The target was the N-terminal domain-containing protein of the bacterial co-chaperone DjlA type, and the sequence used may represent only one domain. Its binding site was a mostly helical surface of hydrophobic side chains bordered by acidic ones.

Target sequence: MSTYALTDETSIDTLIFWIESSDGSISYEEQEAVKRILSNMKYDMETFQKTMSQISAMGTDEVKQMANEAVDHINRSFSDDGKKLTYSLLEAIAACDGTISKAEQEKLDAIKSELGV

Starting minibinder, 65 residues: VSDFEFLVAKALIIAVYRLLRRKGKKNPEEEAEEFADLLKRERESNPDASPGDFIDIFKDFVAKN

Backbone model:
């Protein structure tokens, strides 16, 4: 399946990547800037960078499979409130530029259905 | 889910930075740091702050920028 174990963090990161996949991958320059911002807040970016490196090497079908596995992990590990907040997070991120594309809405609808929220 | 607010904050900060880049902001890293500071202050001033509060702050920030 995947080349890494899914955790709470990597599951959320995988879902965000899947929803935003039409916007392209996060570039090296973007990753370095985000790393600087988060290191000033004492957040560790190592897991995020590993996740993005592995997912960026995957084809579309593989990313969709990883997204399905991420949803399965969340179903097993998150409370009902956690599932609702996860969906709210993903929806807010998808909508932040003022529009949710049809492809993004279809992915959000699938996640909502799978999480039962 | 332990430490869920950390996961939410990280995701929101990344999303803000990418949005500012897409909008062509002159200094998107500096502006994203301002957002990160808003989340940090919220957590420090309210130990009971929830991840939903962070999402609300994000929505307000992106609407203004």
């Amino acid at each position: 399946m995947s080349t890494y174990a899914l955790t709470d963090e990597t599951s959320i990161d995988t879902l965000i990547f899947w929803i935003e996949s039409s916007d392209g991958s996060i570039s090296y320059e973007e990753q370095e800037a985000v790393k600087r911002i988060l290191s000033n807040m004492k957040y560790d970016m190592e897991t995020f960078q590993k996740t993005m490196s592995q997912i960026s090497a995957m084809g579309t079908d593989e990313v969709k499979q990883m997204a399905n596995e991420a949803v399965d992990h969340i179903n097993r590990s998150f409370s009902d409130d956690g599932k609702k907040l996860t969906y709210s997070l993903l929806e807010a991120i998808a909508a932040c530029d003022g529009t949710i594309s049809k492809a993004e809405q279809e992915k959000l609808d699938a996640i909502k259905s799978e999480l039962g929220v | 889910v332990s430490d869920f607010e950390f996961l939410v904050a990280k995701a929101l900060i990344i999303a803000v930075y990418r949005l500012l880049r897409r909008k062509g902001k002159k200094n998107p890293e500096e502006e994203a740091e301002e957002f990160a500071d808003l989340l940090k202050r919220e957590r420090e001033s309210n130990p009971d702050a929830s991840p939903g509060d962070f999402i609300d702050i994000f929505k307000d920030f992106v609407a203004k920028n």

Binder helix 1 initially supplied most of the interface, with helix 2 beside target I37 and helix 3 along the target helix bearing L85 and C96. All structures and binding effects described here were computed, not measured. Each trial applied several swaps to the best design so far, called the template.

In trial 1, F6L/R18M/L19A lowered the predicted affinity. Binder M18 met target F17 but gave up arginine's salt bridge to E20 and hydrogen bond to the G24 backbone. The shorter A19 kept target C96 and lost D97, while L6 stayed against target Y43. No swap could be blamed individually, and the starting design remained the template.

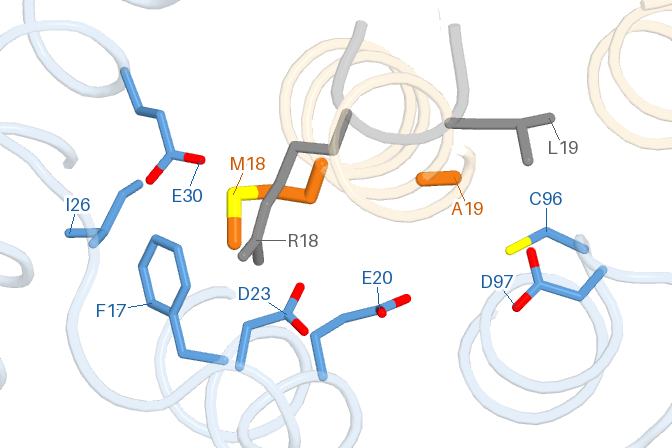
R18M and L19A near target F17, E20 and C96, with old side chains gray, new ones orange and target residues blue. In every panel, a dashed line is a polar contact in that particular model; the text goes by what most predictions agree on, which may be fewer bonds.

In trial 2, the F4M/K10N/L19F/A36K variant was predicted to bind better than the template. Binder position 10 exchanged salt bridges with target E9 and D13 for contact with Y43 and a hydrogen bond to the K42 backbone. On helix 2, where alanine had scarcely reached the target, K36 hydrogen-bonded to target N40 and the I37 backbone and lay against M41. These bonds may have outweighed the lost contacts, which included target I12 at binder position 4 and target D97 at position 19. All four swaps were carried forward.

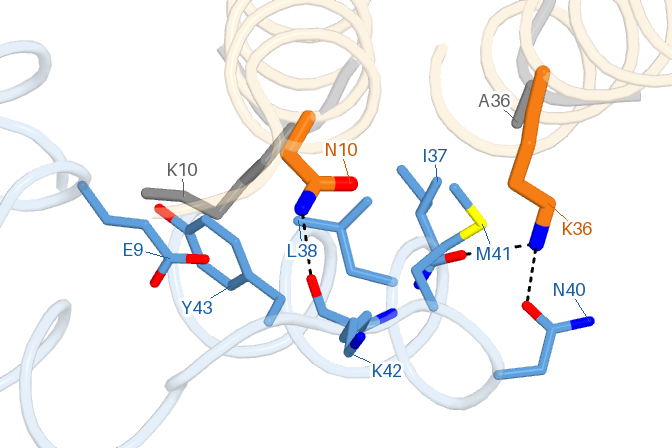
K10N and A36K near target E9, I37, N40 and K42.

With N10F/L12W/F58V in trial 3, the modelled binder appeared to bind far less tightly. No reliable pose emerged, so the new contacts were unknown. Binder L12 and F58 had both touched target I93, and enlarging one while shrinking the other may have spoiled that fit.

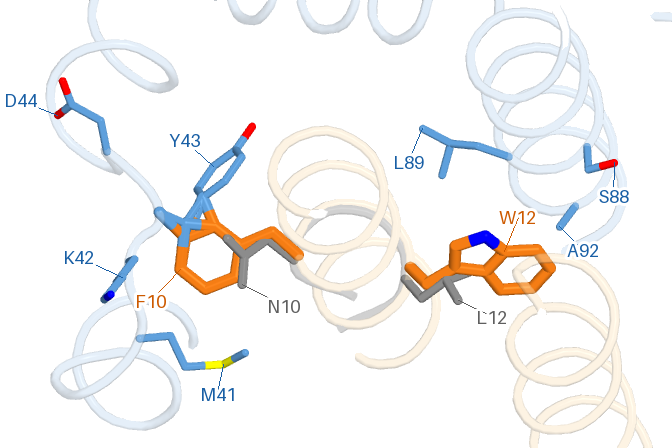
N10F and L12W with target K42, Y43 and L89.

After V1S/R18M/K59F in trial 4, the complex was expected to form about as readily, and the template was kept. Binder M18 again traded its polar bonds for target F17, suggesting that the E20 salt bridge was dispensable here. S1 released target S77 and F78, and F59 touched target A92 as lysine had.

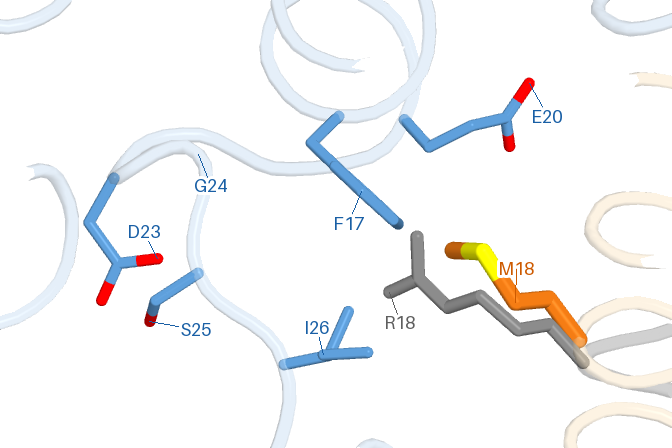
R18M near target F17, E20 and G24.

When the binder carried I14F/R18S/E33I/K36Y in trial 5, its predicted affinity fell sharply. Binder I14 had sat among target V34, L38 and F48; phenylalanine left L38 and reached I16 and I26, possibly crowding the pocket. S18 had no stable partner, and Y36 lacked lysine's hydrogen bonds, so polar losses may have added to the cost.

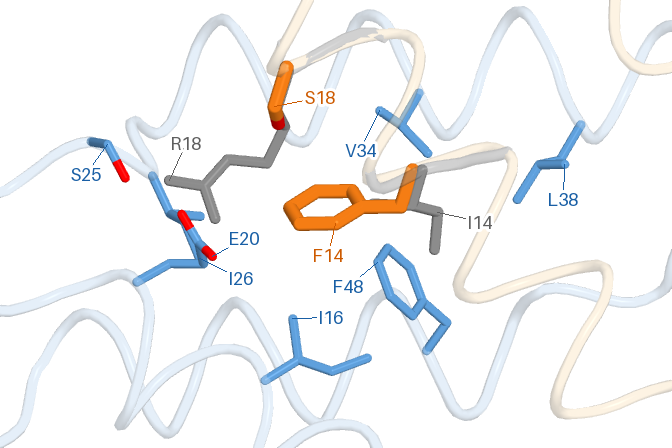
I14F and R18S near target I16, E20, V34 and F48.

In trial 6, the V16A/K40Q/D53E variant was predicted to bind about as well as the template and was not adopted. Binder positions 16 and 53 had no lasting target contact before or after, and position 40 only grazed target N40 and M41, which probably explained the tolerance.

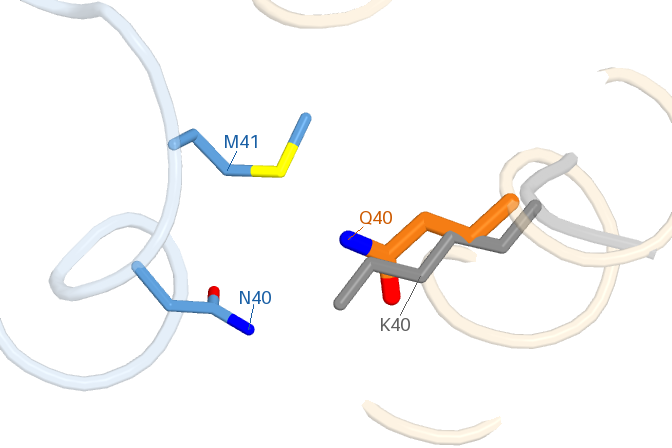
K40Q beside target N40 and M41.

With R18Y/F19K/E33L/K40N in trial 7, modelled binding appeared less tight. Binder K19 kept target C96 and added salt bridges to E20, D97 and E104. However, binder positions 18 and 22 lost their own bridges to target E20 and D97, so the lysine may largely have replaced existing charge pairs.

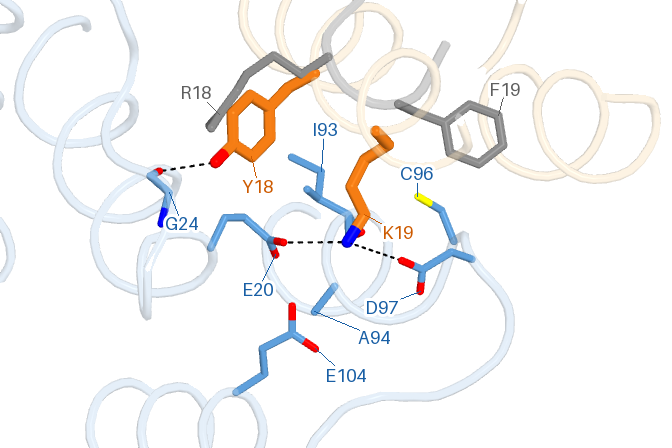
R18Y and F19K near target E20, C96, D97 and E104.

After L7N/N10F/R22Y/E29L in trial 8, the complex was expected to form far less readily. Binder Y22 and L29 still touched target D97 and R36, respectively, but could no longer form salt bridges. F10 reached target F48 but had no side-chain hydrogen-bond donor, while N7 set a polar amide against target I12. The loss of matched chemistry at several sites was a plausible cause.

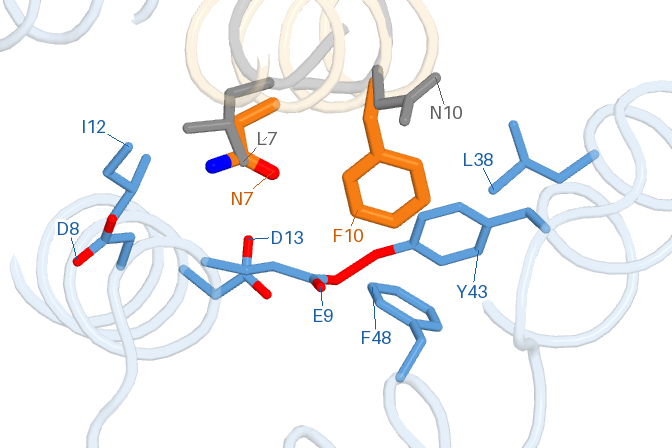
N10F and L7N near target E9, I12, Y43 and F48.

In trial 9, F6W/L7Y/K40L left the predicted affinity roughly steady and the template unchanged. Binder W6 and L40 settled against target M41, and Y7 kept leucine's partners while hydrogen-bonding to target D8. These positions evidently had room for other side chains, but extra contacts brought no clear gain.

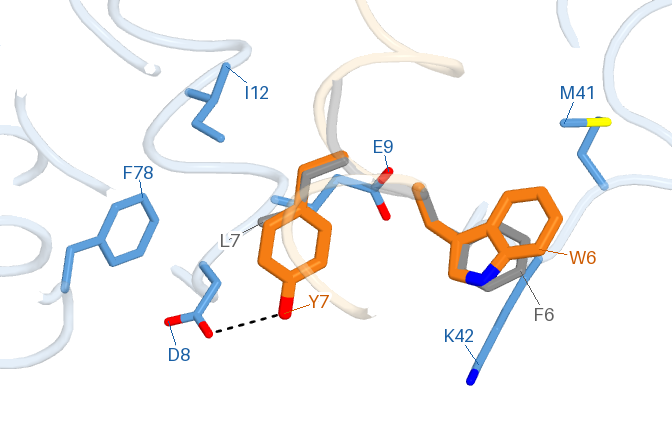
L7Y and F6W near target D8, I12, M41 and K42.

In trial 10, the V1T/I14M/R18Y/F19I variant was predicted to bind worse than the template. Binder M14 left target L38 and reached D13 and F17, while I19 retained target C96. Salt bridges from binder positions 18 and 22 to target E20 and D97 both disappeared, so either altered packing or weaker charge pairing could have been responsible.

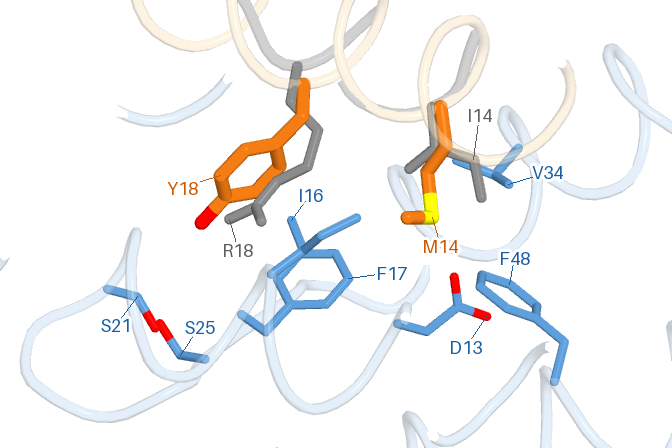
I14M and R18Y near target D13, F17, V34 and F48.

With I14W/P51F/I55S in trial 11, the modelled binder appeared to hold the target far less tightly. Binder W14 lost target L38 and extended to I16, I26 and M52, again suggesting excess bulk despite a new hydrogen bond to E30. On helix 3, the small, polar S55 abandoned target S88 and L89, although F51 now reached both.

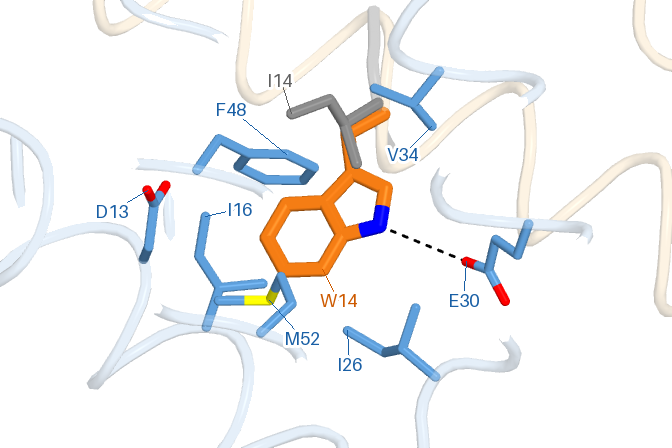
I14W among target I16, E30, F48 and M52.

After I13V/A15L/E29Q/K36T in trial 12, the complex was expected to form much less readily. Binder Q29 reduced the salt bridge with target R36 to a neutral hydrogen bond, and T36 lost the bonds to target I37 and N40. L15 faced target I93 as alanine had, perhaps with too little room, while V13 added target I37.

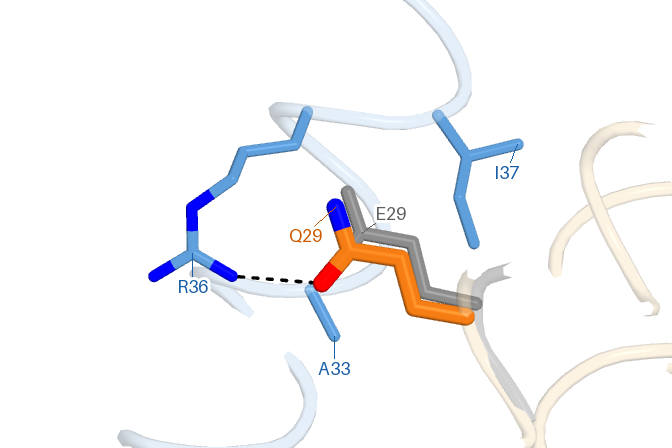
E29Q beside target A33, R36 and I37.

When the binder carried S2T/F6L/K36L/K40I in trial 13, its predicted affinity held about steady, and the template stood. Binder T2 let go of target D8, and L36 kept target M41 without hydrogen bonding. The bonds made by K36 therefore seemed inessential, at least with leucine in its place.

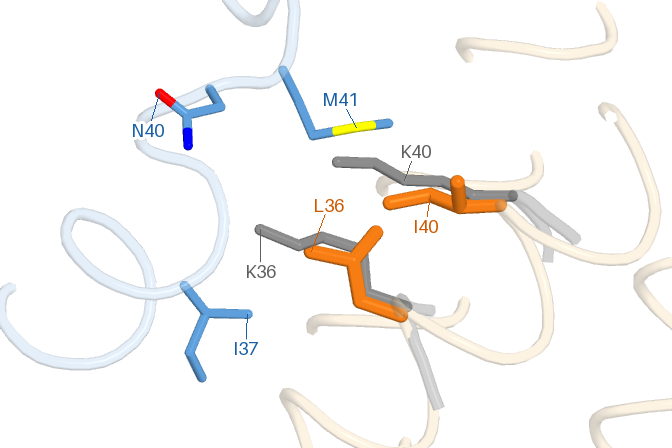
K36L and K40I near target I37, N40 and M41.

In trial 14, the F19I/R22V/K40E variant was computed to bind worse than the template. Binder I19 preserved contact with target C96, and position 40 stayed marginal. V22, however, lost target D23 and the salt bridge to D97, making removal of a long, positive side chain from this acidic edge the likeliest cause.

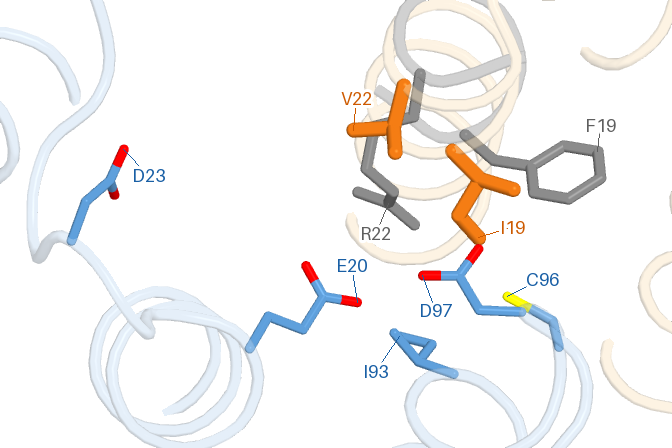
F19I and R22V near target D23, C96 and D97.

With V8F/I13L/R22N/E33I in trial 15, modelled binding appeared weaker. Binder L13 extended from target L38 to I37 and M41, but N22 lost arginine's partners. F8 added target T86 while binder M4, A11 and L12 lost hydrophobic contacts along the same target helix, suggesting that the ring displaced its neighbours.

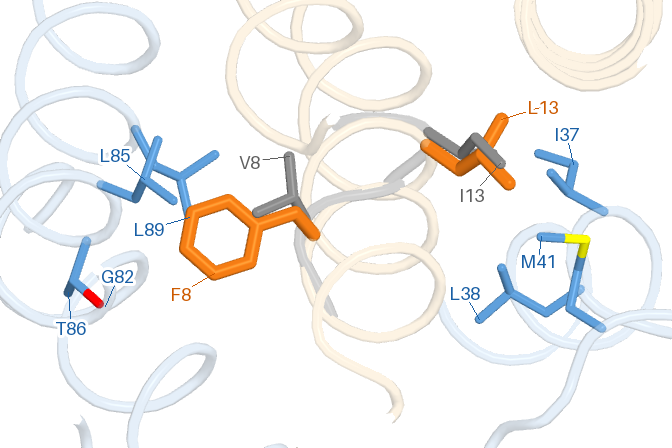
V8F and I13L near target I37, M41, T86 and L89.

After D3H/I13L/E33L in trial 16, the complex was expected to form more readily. Binder D3 had lacked a stable partner, whereas H3 touched and hydrogen-bonded to target D8, perhaps also easing repulsion between acids. L13 again spanned target I37, L38 and M41, and L33 offered target I37 a nonpolar neighbour in place of a charge. Both leucines had appeared in unfavorable combinations, and H3 was never tested alone, so the credit belonged to the set. This variant became the template.

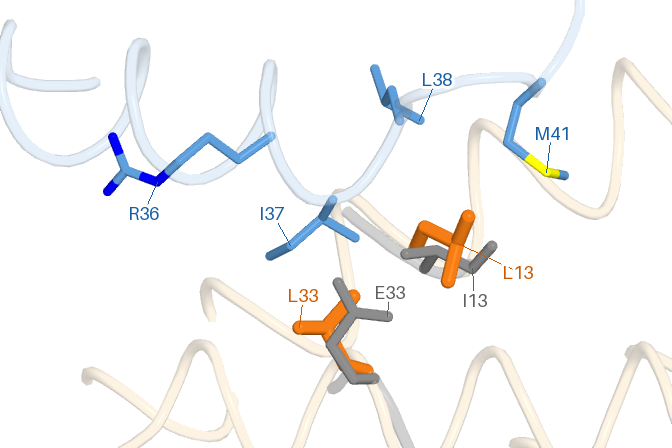
I13L and E33L near target I37, L38 and M41.

In trial 17, H3Y/V8A/A11L/G52V lowered the predicted affinity steeply. Binder Y3 lost the hydrogen bond to target D8, and A8 left target L85 and only brushed L89. L11 reached target I12 and I16 as binder L7 and I14 lost contacts, consistent with a larger side chain wedging helix 1 out of place.

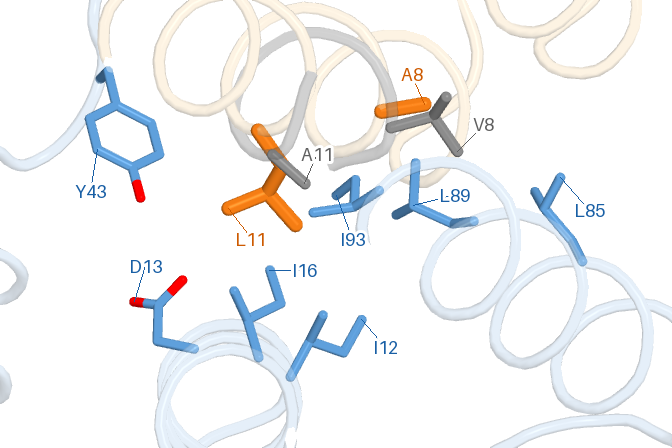
A11L and V8A near target I12, I16, L85 and L89.

In trial 18, the F6Y/N10I/L13I/V62I variant was predicted to bind worse than the template. Binder I10 lost target L38 and a hydrogen bond to the M41 backbone, I13 lost target I37, and R22 separated from target D23. A new bond from Y6 to the target K42 backbone apparently did not compensate, and I62 simply retained target C96.

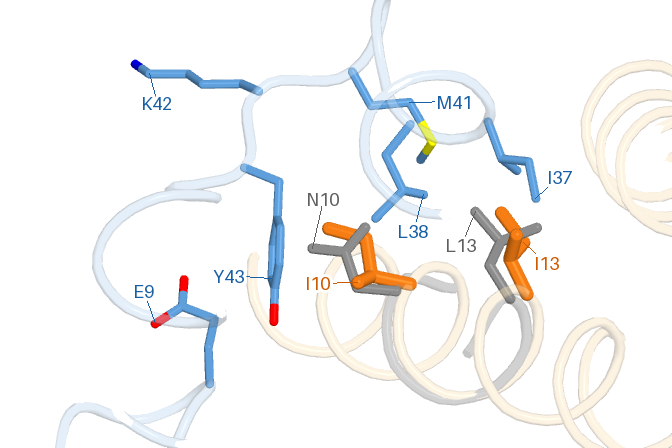
N10I and L13I near target I37, L38, M41 and Y43.

The best design overall came from trial 16 and carried D3H/F4M/K10N/I13L/L19F/E33L/A36K. It was predicted to bind far better than the starting design, with a confidently modelled interface.

Final sequence: VSHMEFLVANALLIAVYRFLRRKGKKNPEEEALEFKDLLKRERESNPDASPGDFIDIFKDFVAKN

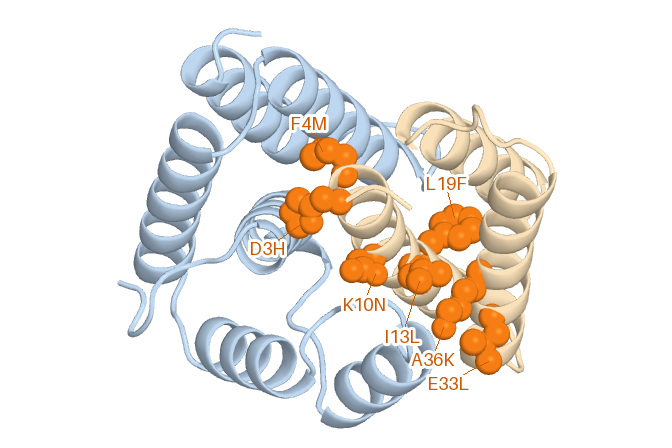
The final complex, with the target pale blue, the binder pale orange and side chains that differ from the start as orange spheres.

Because swaps always came in groups, preferences at single positions remained inferences. The predictions favored a closely fitting hydrophobic face on binder helix 1: M4, V8 and L12 along target L85 and L89, L13 across target I37, L38 and M41, and I14 against target F17 and L38, with small alanines at positions 11 and 15. Binder L33 covered target I37, while I55 and F58 covered the target helix from S88 to C96.

Around that face, the predictions favored matched polar partners: binder R22 for target D23 and D97, binder E29 for target R36, binder N10 for the target backbone near M41, and binder H3 for target D8. Binder positions 6 and 40 were permissive, and 18 and 36 tolerated methionine and leucine, respectively. The predictions disfavored combinations that added bulk at positions 8, 11, 12, 14 or 15, made position 10 hydrophobic, shrank 55 or 58, or removed the charge at 22 or 29.